# Mutating a nanobody against Leuconostoc phosphoglycerate kinase

Target, phosphoglycerate kinase from Leuconostoc: MGLDMYLQTENKQTGKEVIIHSWRKANQIRDWFVRRFNLDPDDQLKIAITRDDLDALTSDIEKVLASHALALELLPTASGFFFGSTDYDGCYFEELRDTRNFLKKEFAYNSDIEHLYYTEWW

Starting nanobody (numbered sequentially, not by an antibody scheme): EVQLVESGGGLVQPGRSLTLSCAASGFLVNRVEMGWYRQAPGKQRELVAAIHRRRTIYADSVKGRFTISRDNAKNSIYLQMNSLRPEDTALYYCAAHSQRLKYQYWGQGTQVTVSS

In silico complex, binder last:
């Protein structure tokens, strides 16, 4: 149990909603969405996003992976009872690599994405 | 202005039950993460249970014995502690965390002692 996070799409032709990526307790990724959209971080988030938003996230992830010293500035952790560790350790960077790999490989080549959402449950 | 006031602690025999209460003021308990921590002498403070919206989490050592709950009308949270063991002896703290304020609030604690 804890912070569950989802990237969801809707296929325009079928109307089906599909979870295309999930995170668990990736609090630095959640915090990025809070900051980019100026959201109330105490809310359960459900936000419509664009490919440009995910490109910006990818750019910030790549900067941090190229220079770990930038983590605190560009992808700070967020604490909470449900949010997991706030350490900038191997697990933190592994989460970033996994996210970058999804965004650059699987997501980049999917042409069916018309309605893209970030959603969470915690 | 924020206050968390715990009550319900005491001395009980092993196997018995207690209910702890925490009354909050200065914020709404249904808008933030709420939780119970405990600290035994010489040990680090540990999370026992937390509640946010309709989700709960528990420390492995208390799963199945303890239940956290929330009453929005009384702006309070509770910890029902069943099948108490001597290892549950600790000072129990009510805690609140606001993601917006990035701050954690603490009560003063209520002592639970489980002993023959």
């Amino acid at each position: 149990m804890g912070l569950d996070m989802y990237l969801q799409t809707e296929n325009k032709q079928t109307g089906k909603e599909v979870i295309i990526h999930s995170w668990r307790k990736a609090n630095q990724i959640r915090d990025w969405f809070v900051r980019r959209f100026n959201l109330d971080p105490d809310d359960q988030l459900k936000i419509a996003i664009t490919r440009d938003d995910l490109d910006a996230l990818t750019s910030d992830i790549e900067k941090v992976l190229a220079s770990h010293a930038l983590a605190l500035e560009l992808l700070p952790t967020a604490s909470g009872f449900f949010f997991g560790s706030t350490d900038y350790d191997g697990c933190y960077f592994e989460e970033l690599r996994d996210t970058r790999n999804f965004l650059k490989k699987e997501f980049a080549y999917n042409s069916d994405i018309e309605h893209l959402y970030y959603t969470e449950w915690w | 202005e924020v206050q968390l006031v715990e009550s319900g602690g005491g001395l009980v025999q092993p196997g018995r039950s207690l209910t702890l209460s925490c009354a909050a003021s200065g914020f709404l308990v249904n808008r933030v993460e709420m939780g119970w921590y405990r600290q035994a002498p010489g040990k680090q403070r540990e999370l026992v249970a937390a509640i946010h919206r309709r989700r709960t989490i528990y420390a492995d050592s208390v799963k199945g014995r303890f239940t956290i709950s929330r009453d929005n009308a009384k702006n309070s949270i509770y910890l029902q502690m069943n099948s108490l063991r001597p290892e549950d002896t600790a000072l129990y703290y009510c805690a609140a965390h606001s993601q917006r304020l990035k701050y954690q609030y603490w009560g003063q604690g209520t002592q639970v002692t489980v002993s023959s």

All structures and outcomes described here are computed predictions, unverified by experiment.

## 1. V32Y and S98T

Consider V32Y in CDR1 with S98T in CDR3, a pair that left predicted binding about where it was. The binder's V32 had only grazed target D42, and the larger tyrosine packed against it. Threonine, which carries a hydroxyl as serine does, preserved the hydrogen bond from position 98 to the same aspartate. The added packing brought no evident benefit in this pairing, and the starting design remained the reference.

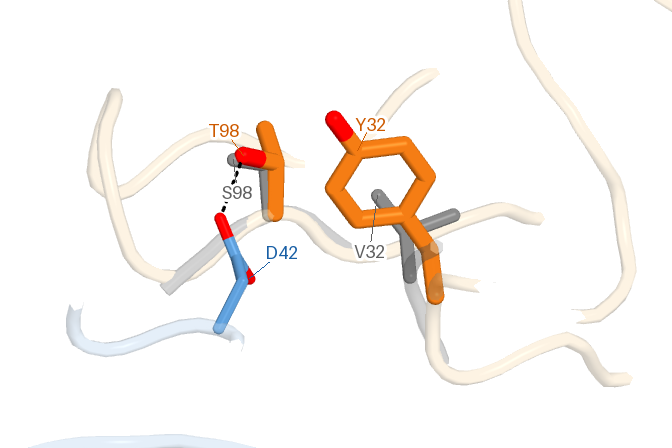
V32Y and S98T beside target D42, with old side chains in gray, new ones in orange and target residues in blue. The close-ups each come from a single predicted structure, whose polar contacts are dashed; the discussion ignores those that don't recur across predictions.

## 2. A96D

Introducing A96D in CDR3 sharply lowered predicted binding to the target. The alanine had been in marginal contact with target F81, whereas the candidate could not be placed on the target with confidence. A carboxylate is costly to strip of water, and a neighboring phenyl ring offers little in return, which may explain the loss. The mutation was discarded.

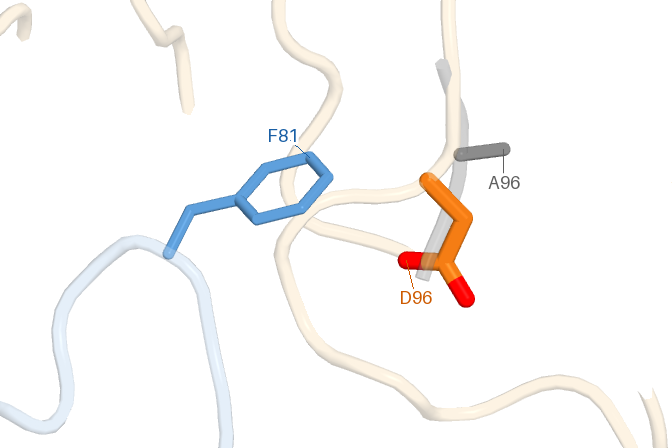
A96D, overlaid on the reference pose, next to target F81.

## 3. G35N, R55G and R100N

With G35N, R55G and R100N, one in each CDR, modelled binding weakened greatly. In the reference, the binder's R55 formed a salt bridge with target D4, hydrogen-bonded to the target backbone at G2 and W121, and packed against target F82, W121 and W122. The binder's G35 lay at the edge of target F81, while its R100 rested on target P41 and made a backbone hydrogen bond to target D42.

No reliable complex emerged, and the candidate was dropped. Glycine could supply none of arginine's side-chain interactions, and asparagine at 35 may have crowded target F81, but the effects of the three mutations could not be separated.

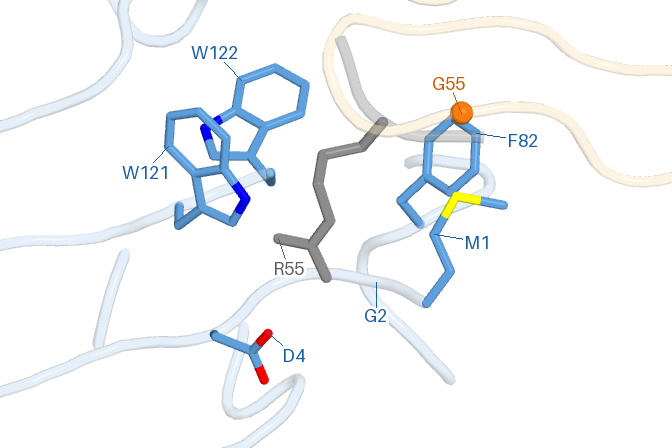
R55G among target M1, G2, D4, F82, W121 and W122.

## 4. R31W, E33F and T56F

In silico, the affinity of the R31W, E33F and T56F candidate declined steeply relative to the reference. In CDR1, R31 had formed a salt bridge with target D43. Nearby E33 had packed against target G80, F81, F82 and W122 while hydrogen-bonding to the backbone of both phenylalanines. T56, in CDR2, had only brushed target M1 and F82.

The candidate had no well-defined binding mode and was set aside. Aromatic side chains might seem suited to so aromatic a surface, but tryptophan cannot form a salt bridge and a phenyl ring cannot replace the hydrogen bonds of a carboxylate. Lost polar pairing and added bulk were both plausible causes.

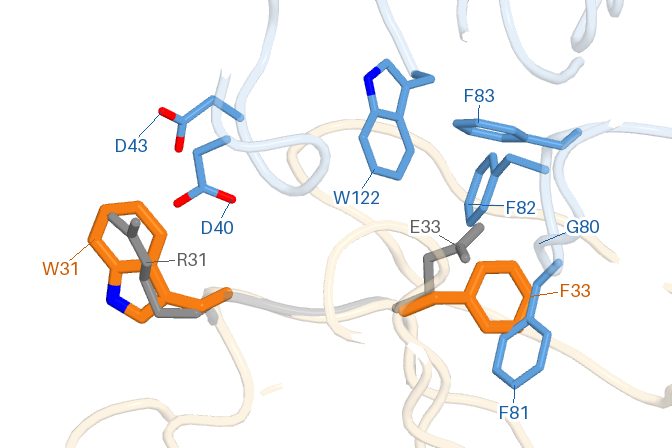
R31W and E33F, overlaid on the reference pose, with target D40, D43, G80, F81, F82, F83 and W122.

## 5. V32T, R55Y and S98T

The V32T, R55Y and S98T candidate, set against the reference, was predicted to be a much weaker binder. Its position on the target was too uncertain to assign new contacts. Binder positions 32 and 98 both bordered target D42, and S98T had been tolerated in candidate 1, so suspicion fell mainly on R55Y, although V32T was not excluded. Tyrosine could in principle pack against the target's aromatic rings, but it has no positive charge to offer target D4. The reference stood.

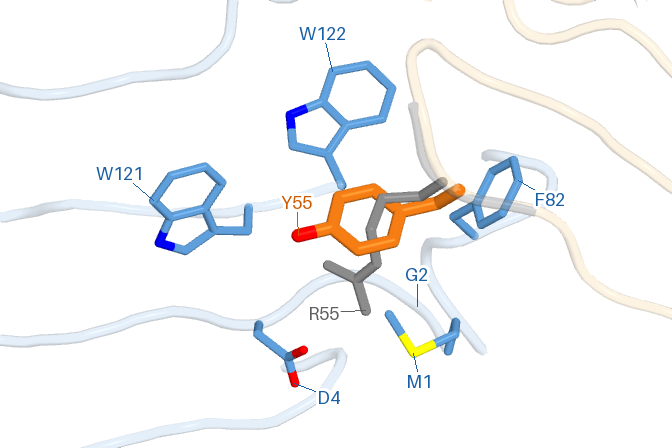
R55Y with target M1, G2, D4, F82, W121 and W122.

## 6. A50K, R55G and S98T

Consider A50K, R55G and S98T, which together made predicted binding far worse. The small A50 of CDR2 had fitted against target F81 and F82, where a long, charged lysine would probably be hard to accommodate. R55G again removed the side chain that reached target D4 and the neighboring aromatic residues, while S98T was a conservative change beside target D42. No convincing bound arrangement was found, and either CDR2 mutation could have been responsible. None of the three was kept.

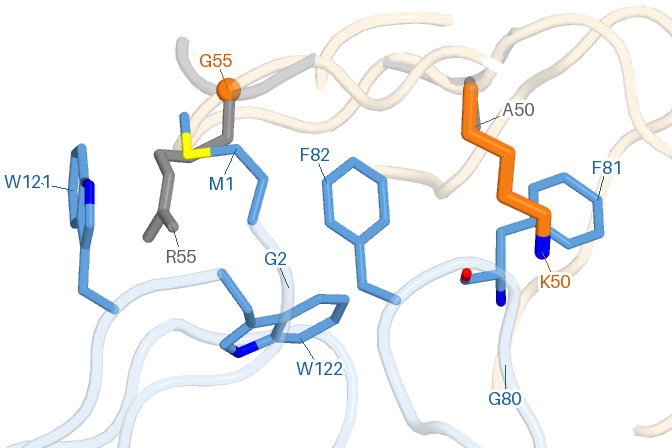
A50K and R55G, overlaid on the reference pose, with target M1, G2, G80, F81, F82, W121 and W122.

## 7. R53N

Introducing R53N in CDR2 raised predicted binding to the target. The arginine had packed against target Q44, whereas the shorter asparagine made only glancing contact with target Q44 and W122. Elsewhere, the binder's Q99 stopped packing against target D42.

These thinner contacts did not explain the gain. One possibility was that a long, flexible, charged side chain with no salt bridge had cost more to hold at the interface than its packing returned. The R53N candidate became the reference.

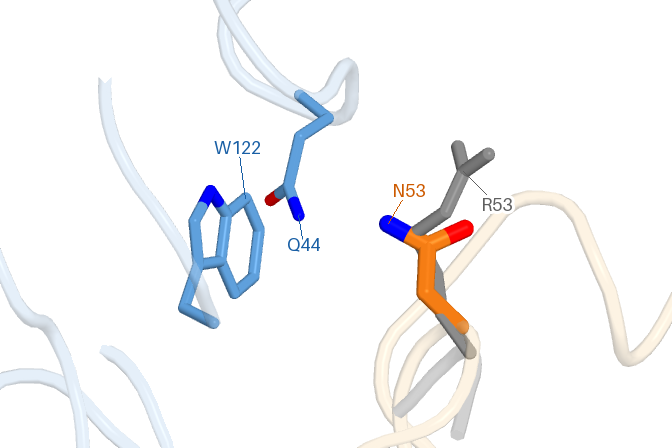
R53N beside target Q44 and W122.

## 8. E33K, N53G and Q99M

With E33K, N53G and Q99M, computed binding weakened severely, and the candidate found no dependable position on the target. E33K reversed the charge of a side chain that had accepted hydrogen bonds from the backbone of target F81 and F82, a role that lysine, a donor, cannot fill. N53G removed a side chain only lightly engaged with target Q44 and W122. Q99M replaced the polar amide of a CDR3 residue that lay against target P41 and F83. The charge reversal was the likeliest cause, though it was not tested alone, and the candidate was rejected.

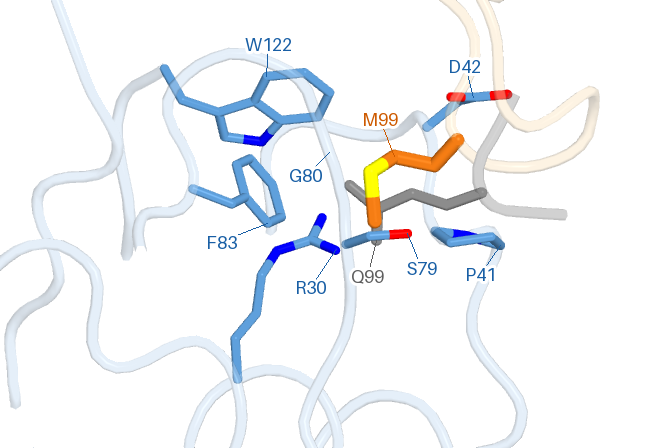
Q99M with target R30, P41, D42, S79, G80, F83 and W122.

## 9. V32I, Q99R and R100K

In silico, the affinity of the V32I, Q99R and R100K candidate fell far below that of the reference. All three original residues had lain near target D42, with Q99 and R100 bonding to it through their backbones and both packing on target P41. The candidate gave no trustworthy complex for comparison.

V32I and R100K were chemically mild, whereas Q99R put a longer, positive side chain into a site bordered by target P41 and F83. A poor fit there was a reasonable but unproven explanation. The reference was unchanged.

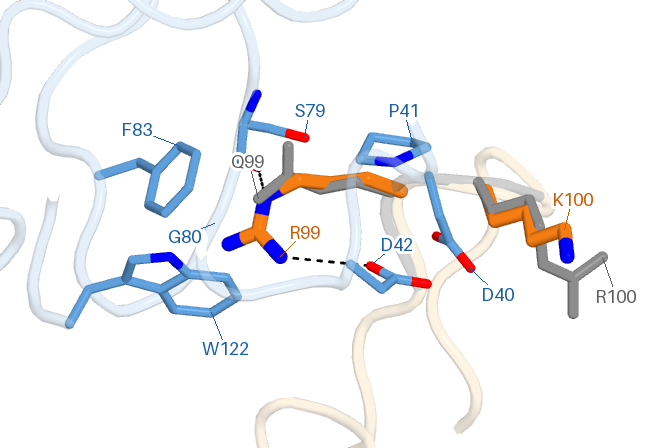
Q99R and R100K with target D40, P41, D42, S79, G80, F83 and W122.

## 10. R100K

The R100K candidate, set against the reference, was predicted to be a roughly equivalent binder. Lysine packed against target P41 and kept the backbone hydrogen bond to target D42, and the binder's Q99 regained its packing on that aspartate. Neither interaction at position 100 appeared to need arginine's guanidinium group. The mutation was not adopted at this step, but its neutrality suggested that it had not, by itself, caused the loss in candidate 9.

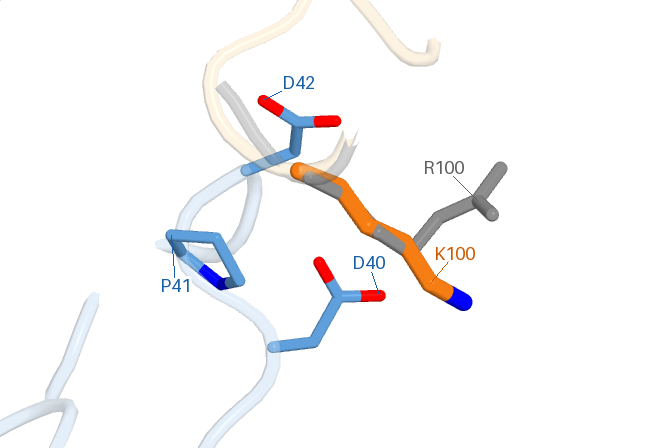
R100K beside target D40, P41 and D42.

## 11. H97Y and R100K

Consider H97Y with R100K, a CDR3 pair that improved predicted binding. The binder's H97 had hydrogen-bonded to target S79 and packed against target G80 and F81. Tyrosine gave up that bond and packed along all three residues, while K100 preserved the contacts of the arginine. Elsewhere, the binder's H52 gained a hydrogen bond to target Q44, and its Q99 packed against target D42.

Because R100K alone had been neutral, the gain pointed to H97Y, whose larger ring probably covered this target loop more fully. Both mutations were carried into the new reference.

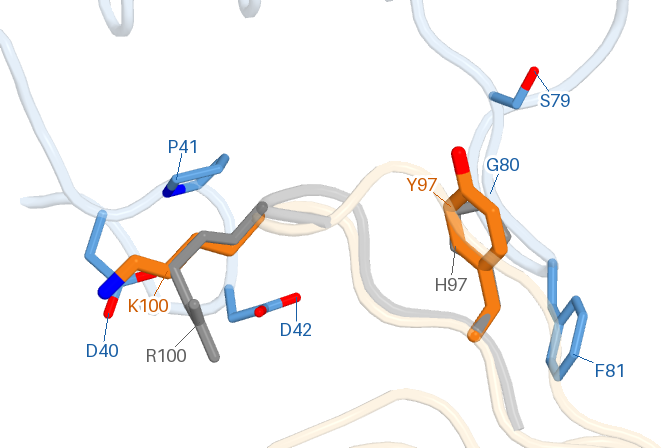
H97Y and R100K with target D40, P41, D42, S79, G80 and F81.

## 12. Q99G

Introducing Q99G lowered predicted binding to the target. The glutamine had packed against target P41, D42 and F83 and hydrogen-bonded to the backbone of target S79, thereby spanning two loops. Glycine retained only the bond from its own backbone to target D42.

The losses extended to CDR2, where A50 no longer packed on target F82, and H52 and N53 lost their respective hydrogen bond and packing with target Q44. The glutamine side chain thus seemed to help seat the whole nanobody, and it was retained.

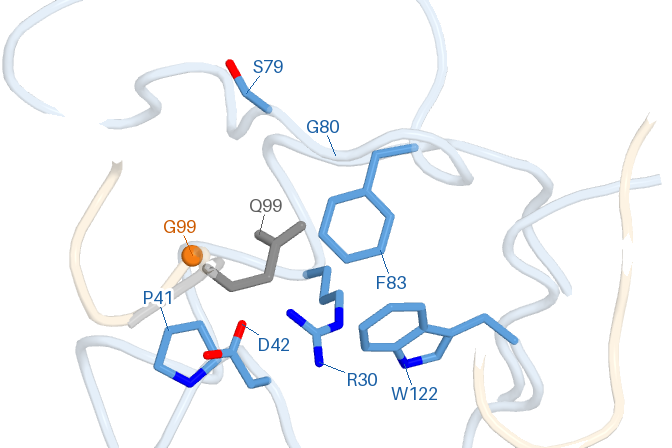
Q99G among target R30, P41, D42, S79, G80, F83 and W122.

## 13. R31K and Y97H

With R31K and Y97H, modelled binding weakened. In the reference, the binder's R31 formed salt bridges with both target D40 and D43, but in this candidate the lysine merely skirted target D42. The restored histidine packed against target G80 and F81 without covering target S79. The reversion at 97 fitted the lesson of candidate 11. The missing salt bridges may also have mattered, although lysine kept the positive charge and its own effect was not isolated. Neither mutation was kept.

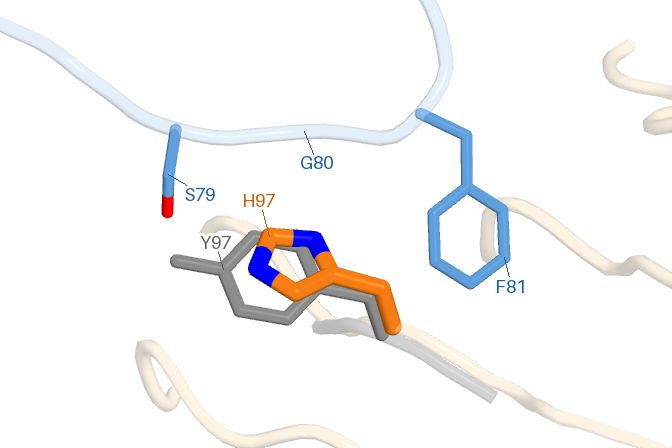
Y97H beside target S79, G80 and F81.

## 14. Y97H and L101E

In silico, the affinity of the Y97H and L101E candidate declined relative to the reference. Where tyrosine had covered target S79, G80 and F81, histidine packed only against the phenylalanine, and the binder's R55 also lost its packing on target W121. Position 101 of CDR3 made no persistent contact as either leucine or glutamate. An indirect effect of the new charge remained possible, but a second decline involving Y97H strengthened the case for tyrosine. The reference stayed in place.

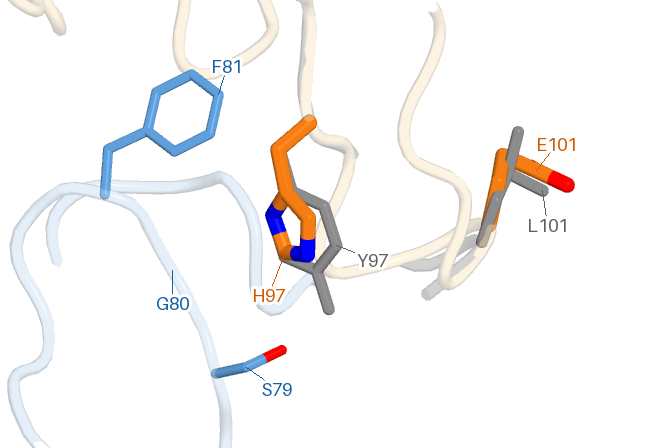
Y97H and L101E with target S79, G80 and F81.

## 15. R31K, V32I and R54Q

The R31K, V32I and R54Q candidate, set against the reference, was predicted to be a stronger binder. This time K31 maintained the salt bridges with target D40 and D43, showing that lysine could serve there. I32 packed against target D42, which valine had scarcely reached. In CDR2, Q54 settled against target W121, whereas the arginine had made no lasting contact.

The binder's H52 exchanged its hydrogen bond with target Q44 for one to the backbone of target D42, and the binder's S98 lost its bond to that aspartate. The new packing plausibly contributed, but no single mutation could be credited. All three entered the reference.

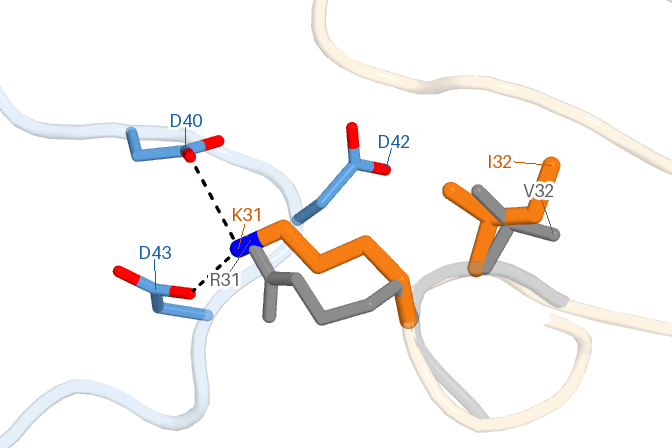
R31K and V32I beside target D40, D42 and D43.

## 16. R55T and S98R

Consider R55T with S98R, which worsened predicted binding. Threonine still packed against target F82 and W122, but lost the salt bridge to target D4, the packing on target W121 and the hydrogen bonds to the target backbone at G2 and W121. The binder's E33 also lost its bond to the backbone of target F82. Position 98 made only slight contact with target D42 before and after, so the shortened side chain at 55 was the more probable cause. The candidate was not adopted.

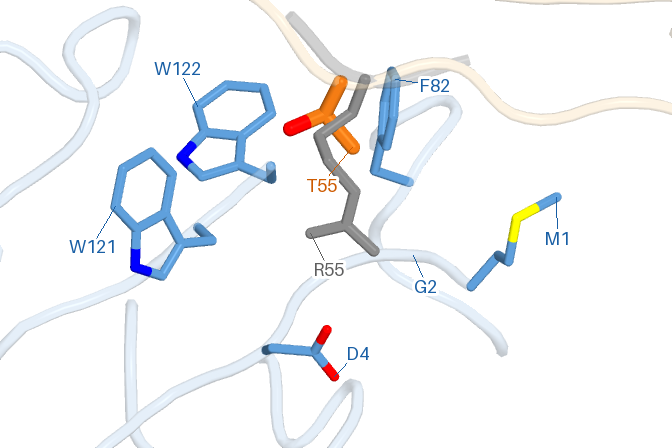
R55T with target M1, G2, D4, F82, W121 and W122.

## The resulting design

Candidate 15 was the best overall, carrying R31K, V32I, R53N, R54Q, H97Y and R100K. Its predicted binding was far better than that of the starting nanobody, although confidence in the modelled interface was only moderate.

Final sequence: EVQLVESGGGLVQPGRSLTLSCAASGFLVNKIEMGWYRQAPGKQRELVAAIHNQRTIYADSVKGRFTISRDNAKNSIYLQMNSLRPEDTALYYCAAYSQKLKYQYWGQGTQVTVSS

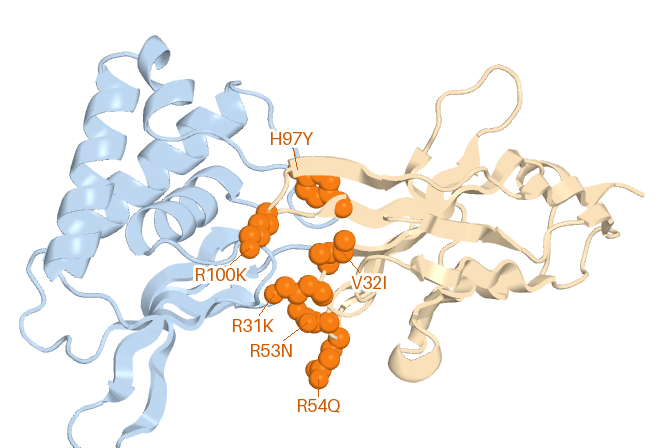
The whole final complex, with the target in pale blue, the binder in pale orange and the side chains that differ from the start as orange spheres.

## What the target asks of a binder

The predictions favored a binder that met the target's aromatic F81, F82, W121 and W122 with both packing and hydrogen bonds to the backbone. On the binder, E33 supplied an acceptor, H52 a ring that could also hydrogen-bond, and R55 a long, positive donor that reached target D4. Tyrosine was preferred to histidine at binder position 97, while Y37, A50, I57 and Q104 completed the packing.

Along the target loop from D40 to Q44, the favored binder had a positive residue at 31, lysine or arginine at 100, and glutamine at 99 to bridge across to target S79 and F83. Asparagine was preferred to arginine at 53, whereas I32 and Q54 were supported only as part of a combination.

The predictions disfavored aspartate at binder position 96, beside target F81, and removal of the side chain at 99. Every candidate that replaced the binder's E33 or R55, or enlarged its G35 or A50, also fared worse, though always with other mutations present. They therefore pointed toward keeping those polar anchors intact and the residues closest to the target's phenylalanines small and uncharged.